The target was an SCP domain-containing protein from Hyphomicrobiales.

Target sequence: MPRHARPRLLAVLLLSMGLTHCALDAGRRVPPEQITVSTADAAEAATLISRYRTTRGLNAVISDADLNRAAAEQVRAVAERGKLSHGDFSGRMAAYAIAGSAAENLSAGSDTVSGAVVRWQRSPRHNDNLLMKEARRVGLAKASTPGQGYGTYWALVLAQ

Starting nanobody (VHH), numbered sequentially along the chain: QVQLVESGGGSVQPGGSLRLSCVVSGYTISGFDMGWFRQVPGKGLEWVSGIGRDGIDTYYADSVKGRFTISQDNAKNTVYLQMNSLKPEDTAMYYCAAPLTDDETGFLRSYWGKGTQVTVSS

Co-folded model of the target and the binder:
């Protein structure tokens, strides 16, 4: 393969090599194709959180399809970053029309949604979010990254 | 406790100006994103404007771009919304909002004020 021919060599020549240079060099990120996102646990999350809230005199919450989608997009980004950071919340508030009181809990490593909820209950600030008085709707998603990072990530969104 | 208090609303004629203030207590606004939202009765909540944590990056909904300016004063722990060339369509309850987050612990809570009414009528 010619190394110094440059008419667009960087595109054609490197069908196997050059294009791999730009894809996943960072090493800190999980490749997007290795991330599986699921909202299958969302209904169980709403049930667990509702029970927890109602025993404390708060309103139950319902699983909301739009919030599940928001959680799915967030948990993918969390898994990709390998960090429990929330990113650009202002942009997400606008994109999902999340209005009024809202909260987000993230965690990693729990095998089940029940385990994730218990972990949040045992952390004072995460627990405050579970017990947000104004909450009426929740969204939940899981990201799986077998063999990478924590393996499992969870995102919960609570809103009015 | 974190509190956000909006003020500066009122009644003005079309083409008029108002400046909204959001005084934050219980938390320091530098280092966090802040935003303005509005609600028209019978319609959903609409995002209006945002300002980034450094106080430099500003964002606007298309409906207000060029007419509204968001800013902050870190010494007063206050976010402002300067509203010029007001239209009847800008009539709404205006709220400021602040996401409070701990760094990389997976906690975020959005706090909202009680709102200030803006009425633009001929």
């Amino acid at each position: 393969m010619p190394r110094h021919a440059r008419p667009r060599l960087l595109a054609v020549l490197l069908l196997s090599m050059g294009l791999t240079h730009c894809a996943l060099d960072a090493g800190r990120r999980v490749p997007p194709e290795q991330i599986t996102v699921s909202t299958a646990d969302a209904a169980e999350a709403a049930t667990l959180i509702s029970r927890y809230r109602t025993t404390r005199g708060l309103n139950a919450v319902i699983s909301d399809a739009d919030l599940n989608r928001a959680a799915a997009e967030q948990v993918r980004a969390v898994a990709e970053r390998g960090k429990l950071s929330h990113g650009d919340f202002s942009g997400r508030m606008a994109a999902y029309a999340i209005a009024g009181s809202a909260a987000e809990n993230l965690s990693a490593g729990s095998d089940t949604v029940s385990g994730a909820v218990v972990r949040w209950q045992r952390s004072p600030r995460h627990n405050d979010n579970l017990l947000m008085k104004e909450a009426r709707r929740v969204g939940l998603a899981k990201a799986s990254t077998p063999g990478q990072g924590y393996g499992t990530y969870w995102a919960l969104v609570l809103a009015q | 406790q974190v509190q956000l208090v909006e003020s500066g609303g009122g009644s003005v004629q079309p083409g008029g100006s108002l400046r909204l203030s959001c005084v934050v207590s219980g938390y320091t606004i530098s280092g966090f994103d802040m935003g303005w939202f509005r609600q028209v009765p019978g319609k959903g909540l609409e995002w209006v404007s945002g300002i980034g944590r450094d106080g430099i990056d500003t964002y606007y909904a298309d409906s207000v771009k060029g007419r509204f300016t968001i800013s902050q004063d870190n010494a007063k722990n206050t976010v402002y919304l300067q509203m010029n060339s007001l239209k009847p369509e800008d009539t709404a309850m205006y709220y400021c909002a602040a996401p409070l987050t701990d760094d990389e612990t997976g906690f975020l809570r959005s706090y909202w004020g009680k709102g200030t009414q803006v009425t633009v009528s001929s």

All structures and outcomes here are model predictions, and none has been tested experimentally.

## Mutant 1: p.Pro99Trp

The p.Pro99Trp mutant was predicted to bind more strongly than the starting nanobody. Pro99, in CDR3, had no steady target contact, whereas tryptophan packed against the target's helical Phe89 and Ser90. The added buried surface presumably outweighed contacts lost by binder Arg109 and Ser110. This mutant became the parent sequence.

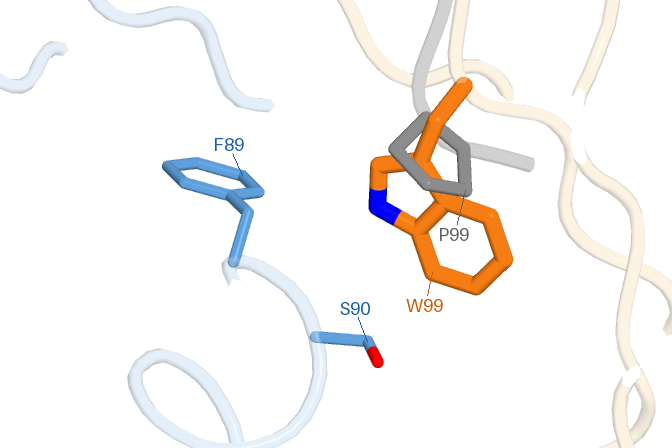
Close-up of p.Pro99Trp beside target Phe89 and Ser90, with the old side chain gray, the new one orange and target residues blue. Here and below, any dashes link polar atoms that lie close in one sampled model; only those that persist from model to model count as bonds in the text.

## Mutant 2: p.Thr101Phe

For p.Thr101Phe, the predicted result was a gain in binding over the parent sequence. Thr101 in CDR3 had made no lasting contact, but the larger aromatic side chain reached target His4, which may explain the gain. Binder Tyr27 also picked up a hydrogen bond to target Arg125, and binder Tyr59 met target Met1, although Trp99 left target Phe89. Phe101 was carried forward with Trp99.

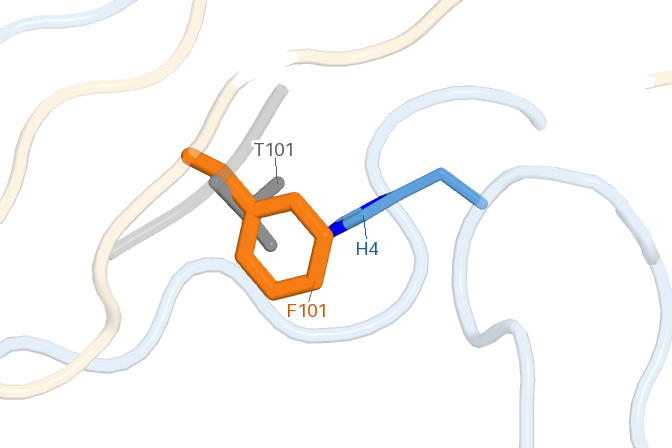
Close-up of p.Thr101Phe with target His4.

## Mutant 3: p.Asp103Ile

Set against the parent sequence, p.Asp103Ile was predicted to bind far less well. Asp103 in CDR3 had formed a salt bridge with target Arg3, rested against Ser85 and hydrogen-bonded to the His86 backbone. Isoleucine, with neither charge nor polar side-chain atoms, held no steady contact, and the nanobody moved on the target.

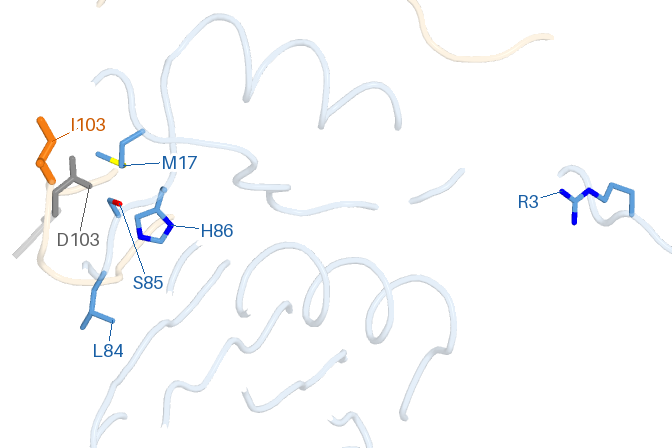
Close-up of p.Asp103Ile with target Arg3, Met17, Leu84, Ser85 and His86.

## Mutant 4: p.Leu108Lys

The p.Leu108Lys mutant was expected to bind much more weakly than the parent sequence. The CDR3 leucine had nestled against target His4, His86 and Phe89 while its backbone bonded to Glu104 and Asn129. With lysine, no reliable binding arrangement emerged. Burying a charge among those rings was likely too costly.

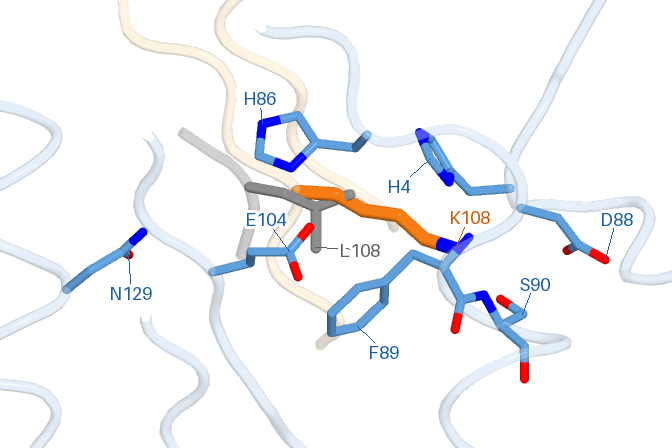
Close-up of p.Leu108Lys, laid onto the parent's pose, with target His4, His86, Asp88, Phe89, Ser90, Glu104 and Asn129.

## Mutant 5: p.Asp103Asn

The computed result for p.Asp103Asn was a large loss of binding relative to the parent sequence. Asparagine is nearly the same shape as aspartate, yet it kept none of the contacts with target Arg3, Ser85 and His86, and the pose changed. This suggested that the carboxylate itself mattered.

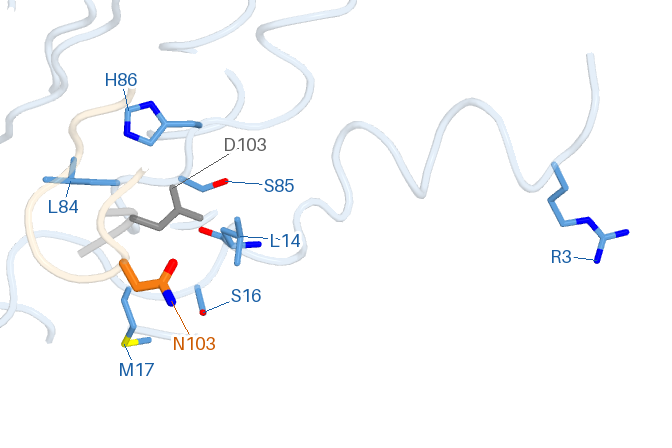
Close-up of p.Asp103Asn with target Arg3, Leu14, Ser16, Met17, Leu84, Ser85 and His86.

## Mutant 6: p.Phe101Val

Compared with the parent sequence, p.Phe101Val was far inferior in predicted binding. Valine gave up the packing on target His4 and only grazed His86, while the nanobody repositioned. Like the original threonine, it is short and beta-branched, so hydrophobicity without reach seemed insufficient.

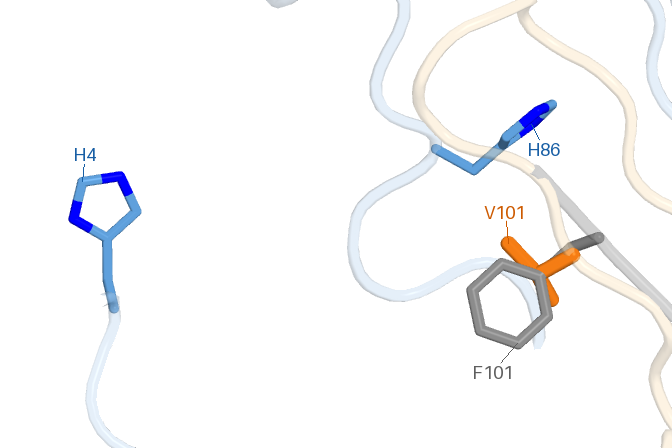
Close-up of p.Phe101Val with target His4 and His86.

## Mutant 7: p.Phe107Leu

The p.Phe107Leu mutant was predicted to bind far less strongly than the parent sequence. Like the CDR3 phenylalanine, leucine lay against the target's helical Arg125 and His126 and kept a backbone hydrogen bond to His86. However, the pose shifted, and binder Tyr27, Tyr59 and Arg109 lost contacts. A flat ring may suit the arginine and histidine better than a branched chain.

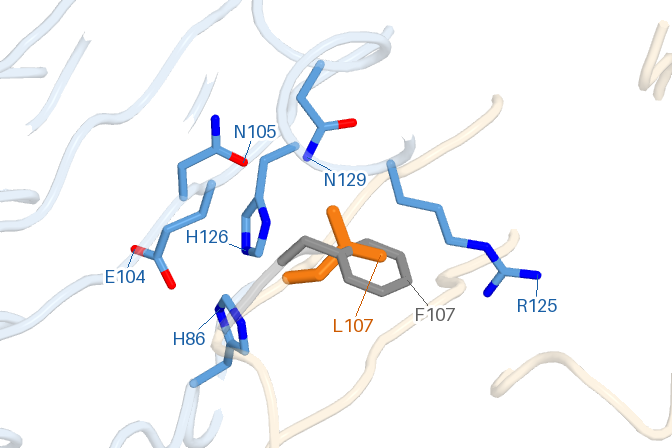
Close-up of p.Phe107Leu with target His86, Glu104, Asn105, Arg125, His126 and Asn129.

## Mutant 8: p.Asp103Tyr

With p.Asp103Tyr, modelled binding fell far below that of the parent sequence. Tyrosine replaced none of aspartate's interactions with target Arg3, Ser85 and His86. The nanobody moved, and its Trp112 lost a backbone hydrogen bond to target Ser101. A hydroxyl on a bulky ring was apparently no substitute for a compact acid.

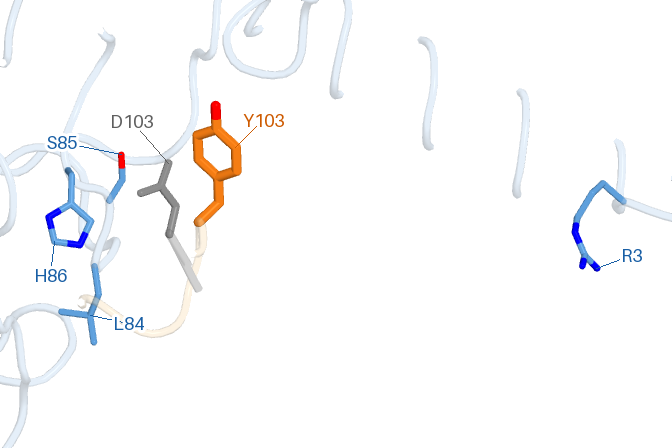
Close-up of p.Asp103Tyr with target Arg3, Leu84, Ser85 and His86.

## Mutant 9: p.Asp57Ser

In predicted binding, p.Asp57Ser was about level with the parent sequence. Asp57, in CDR2, had only brushed target Met1, and serine made no steady contact, so there was probably little to lose. The parent sequence was retained.

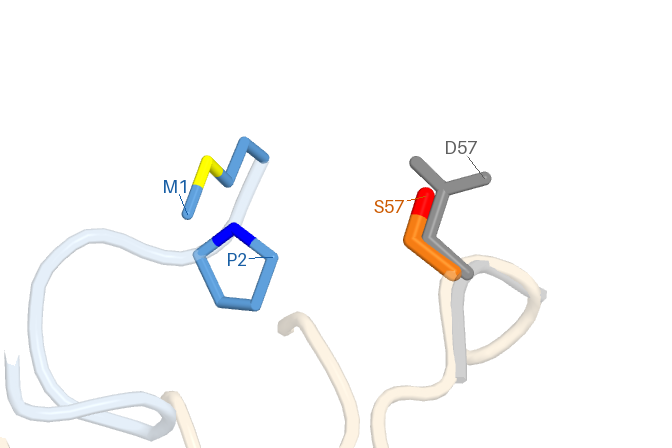
Close-up of p.Asp57Ser with target Met1 and Pro2.

## Mutant 10: p.Gly50Ser

The p.Gly50Ser mutant was predicted to bind less strongly than the parent sequence. This CDR2 position traded a marginal contact with target Ala5 for an equally faint one with Met1. The contacts did not explain the loss.

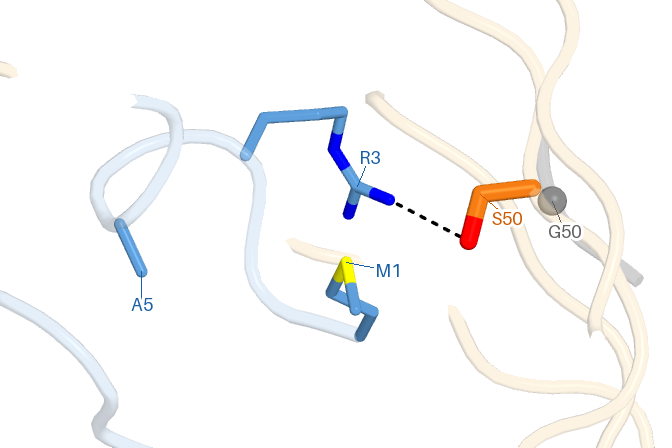
Close-up of p.Gly50Ser with target Met1, Arg3 and Ala5.

## Mutant 11: p.Asp103Glu

For p.Asp103Glu, the prediction was a large drop in binding from the parent sequence. Glutamate preserved the charge but packed on target Leu15 instead of engaging Arg3, Ser85 and His86, and the pose moved. One extra methylene presumably misplaced the carboxylate, so length seemed to matter as well as charge.

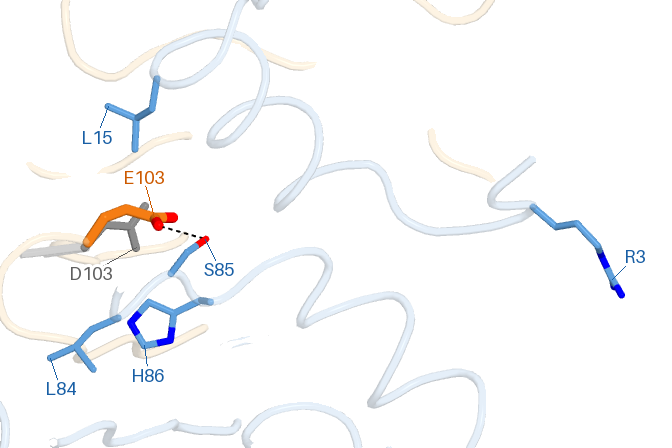
Close-up of p.Asp103Glu with target Arg3, Leu15, Leu84, Ser85 and His86.

## Mutant 12: p.Arg109Lys

Against the parent sequence, the modelled binding of p.Arg109Lys was much poorer. Arg109 in CDR3 had packed on target Ala103 and Met132 and hydrogen-bonded to the Asp128 backbone. Lysine retained only the Met132 contact, and the nanobody shifted. The broad, flat guanidinium group likely offered packing and bonding geometry that an amine could not.

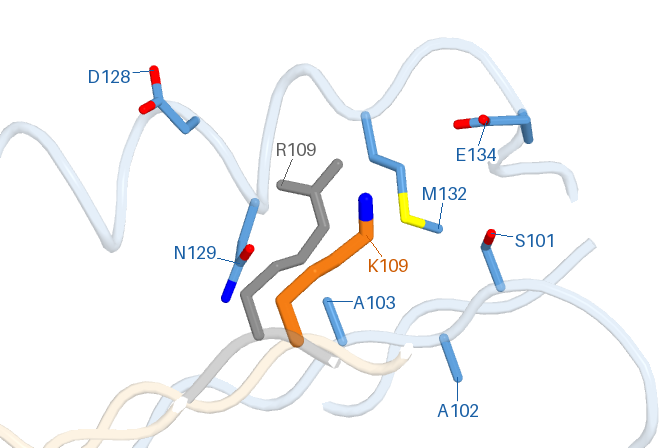
Close-up of p.Arg109Lys with target Ser101, Ala102, Ala103, Asp128, Asn129, Met132 and Glu134.

## Mutant 13: p.Asp57Asn

The p.Asp57Asn mutant was expected to bind about as strongly as the parent sequence and was not carried forward. As with serine, the faint contact with target Met1 disappeared, again suggesting that this CDR2 charge contributed little.

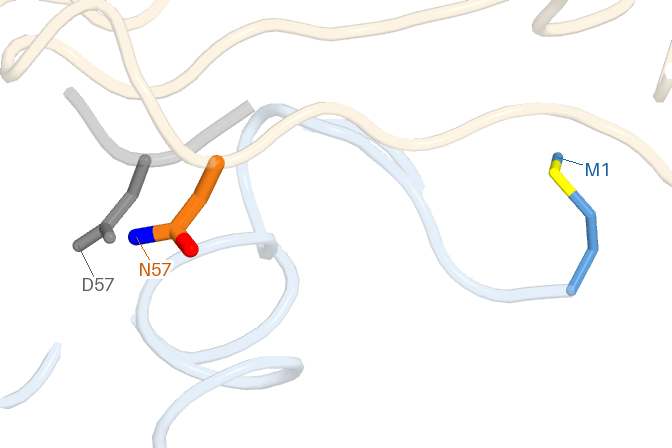
Close-up of p.Asp57Asn with target Met1.

## Mutant 14: p.Thr105Ser

The computed outcome for p.Thr105Ser was a loss of binding relative to the parent sequence. Either residue at this CDR3 position made a backbone hydrogen bond to target His126, but the pose changed with serine. The contacts gave no clear cause, though threonine's methyl group may have helped hold the loop's shape.

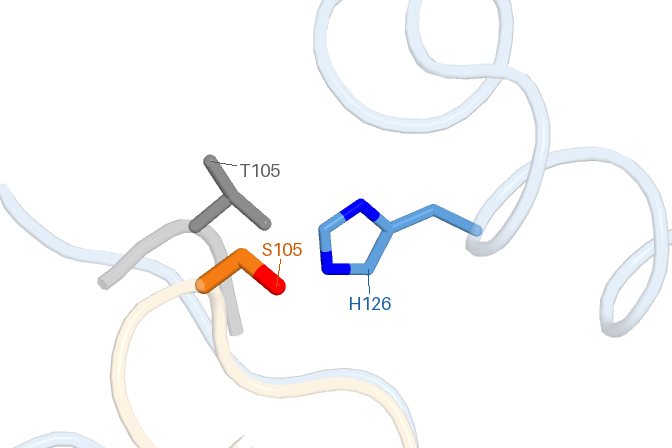
Close-up of p.Thr105Ser with target His126.

## Mutant 15: p.Trp99Asn

Set against the parent sequence, p.Trp99Asn was superior in predicted binding. Tryptophan had by then been packing on target His4 and Ala5 and hydrogen-bonding to Ser90, and asparagine kept just the hydrogen bond. Binder framework residues gained packing, Phe37 on target Ser90 and Met93 and Leu45 on target Ala99, while binder Tyr27, Arg109 and Ser110 lost contacts.

Both replacements for proline could engage Ser90, but the smaller one may have let the framework settle closer. This mutant, still carrying Phe101, became the parent sequence.

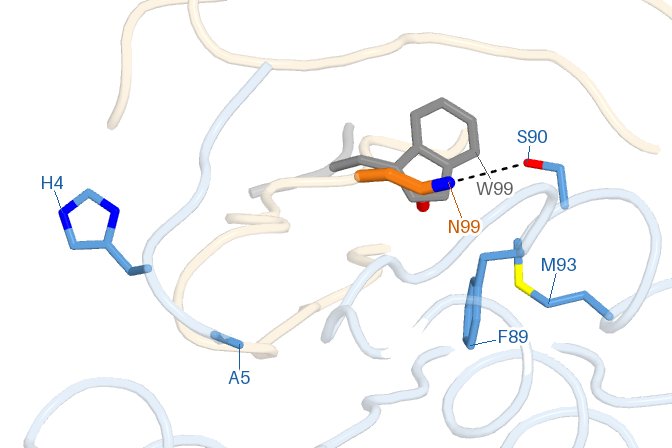
Close-up of p.Trp99Asn with target His4, Ala5, Phe89, Ser90 and Met93.

## Mutant 16: p.Phe107Leu

On the Asn99 background, p.Phe107Leu was predicted to bind much less strongly than the parent sequence. Leucine again preserved the contacts with target His86, Arg125 and His126, this time without a notable change of pose. The contacts alone did not account for the loss, but its recurrence supported a preference for the aromatic ring.

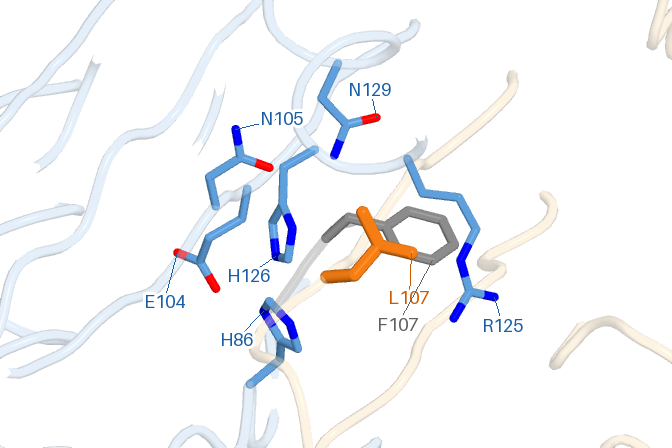
Close-up of p.Phe107Leu on the Asn99 background with target His86, Glu104, Asn105, Arg125, His126 and Asn129.

## Mutant 17: p.Asp103Ile

For p.Asp103Ile on the Asn99 background, the predicted result was a loss of binding relative to the parent sequence. Here Asp103 had packed on target Ser85 and hydrogen-bonded to it and to the His86 backbone, with no salt bridge to Arg3. Isoleucine lost all of this.

A new salt bridge from binder Asp102 to target Arg125, and new hydrogen bonds from binder Gly106 and Arg109, may have softened the penalty. Aspartate thus seemed valuable even without Arg3.

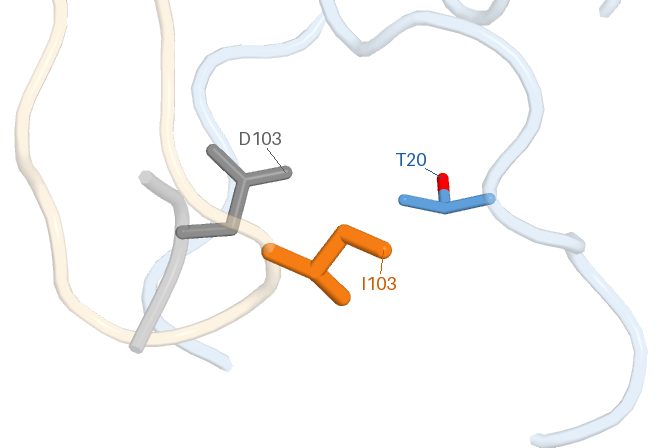
Close-up of p.Asp103Ile, with the parent laid onto the mutant's pose and target Thr20 shown.

## The resulting design

The best design overall was mutant 15, which differed from the start by p.Pro99Asn+p.Thr101Phe. It was predicted to bind far better than the starting nanobody, with a confidently modelled interface.

Final sequence: QVQLVESGGGSVQPGGSLRLSCVVSGYTISGFDMGWFRQVPGKGLEWVSGIGRDGIDTYYADSVKGRFTISQDNAKNTVYLQMNSLKPEDTAMYYCAANLFDDETGFLRSYWGKGTQVTVSS

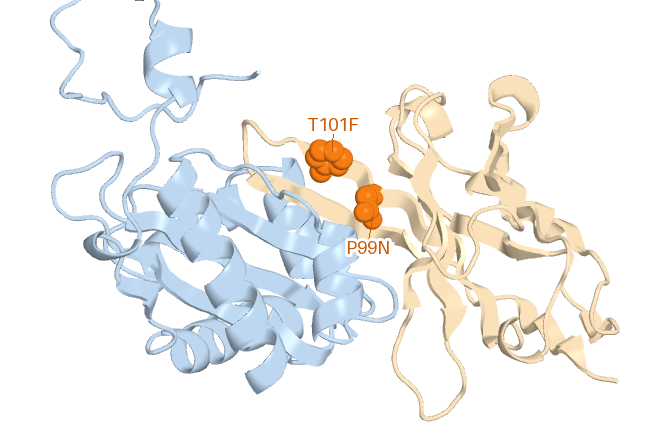
The final complex, with the target pale blue, the binder pale orange and side chains that differ from the start as orange spheres.

The predictions favored an interface carried by CDR3. Binder Gly106, Leu108 and Ser110 paired through their backbones with the target strand at Leu106, Glu104 and Ala102. Framework Phe37, Leu45 and Trp112 added nonpolar packing around target Ser90, Met93, Ala99 and Gly100.

Among binder side chains, the models preferred aspartate at 103 for the target's Ser85–His86 loop, an aromatic ring at 107 against Arg125 and His126, leucine at 108 against His86 and Phe89, and arginine at 109 beside Met132. They also favored threonine at 105, glycine at 50 and a small hydrogen-bonding residue at 99 facing target Ser90. Phenylalanine did best at 101, although it had no steady contact in the final model, leaving its role uncertain. Position 57 tolerated both small polar replacements.

The predictions argued against a charge at 108, a short branched residue at 101 and every tested replacement for Asp103. Even conservative swaps within CDR3, such as aspartate to glutamate or arginine to lysine, were heavily penalized.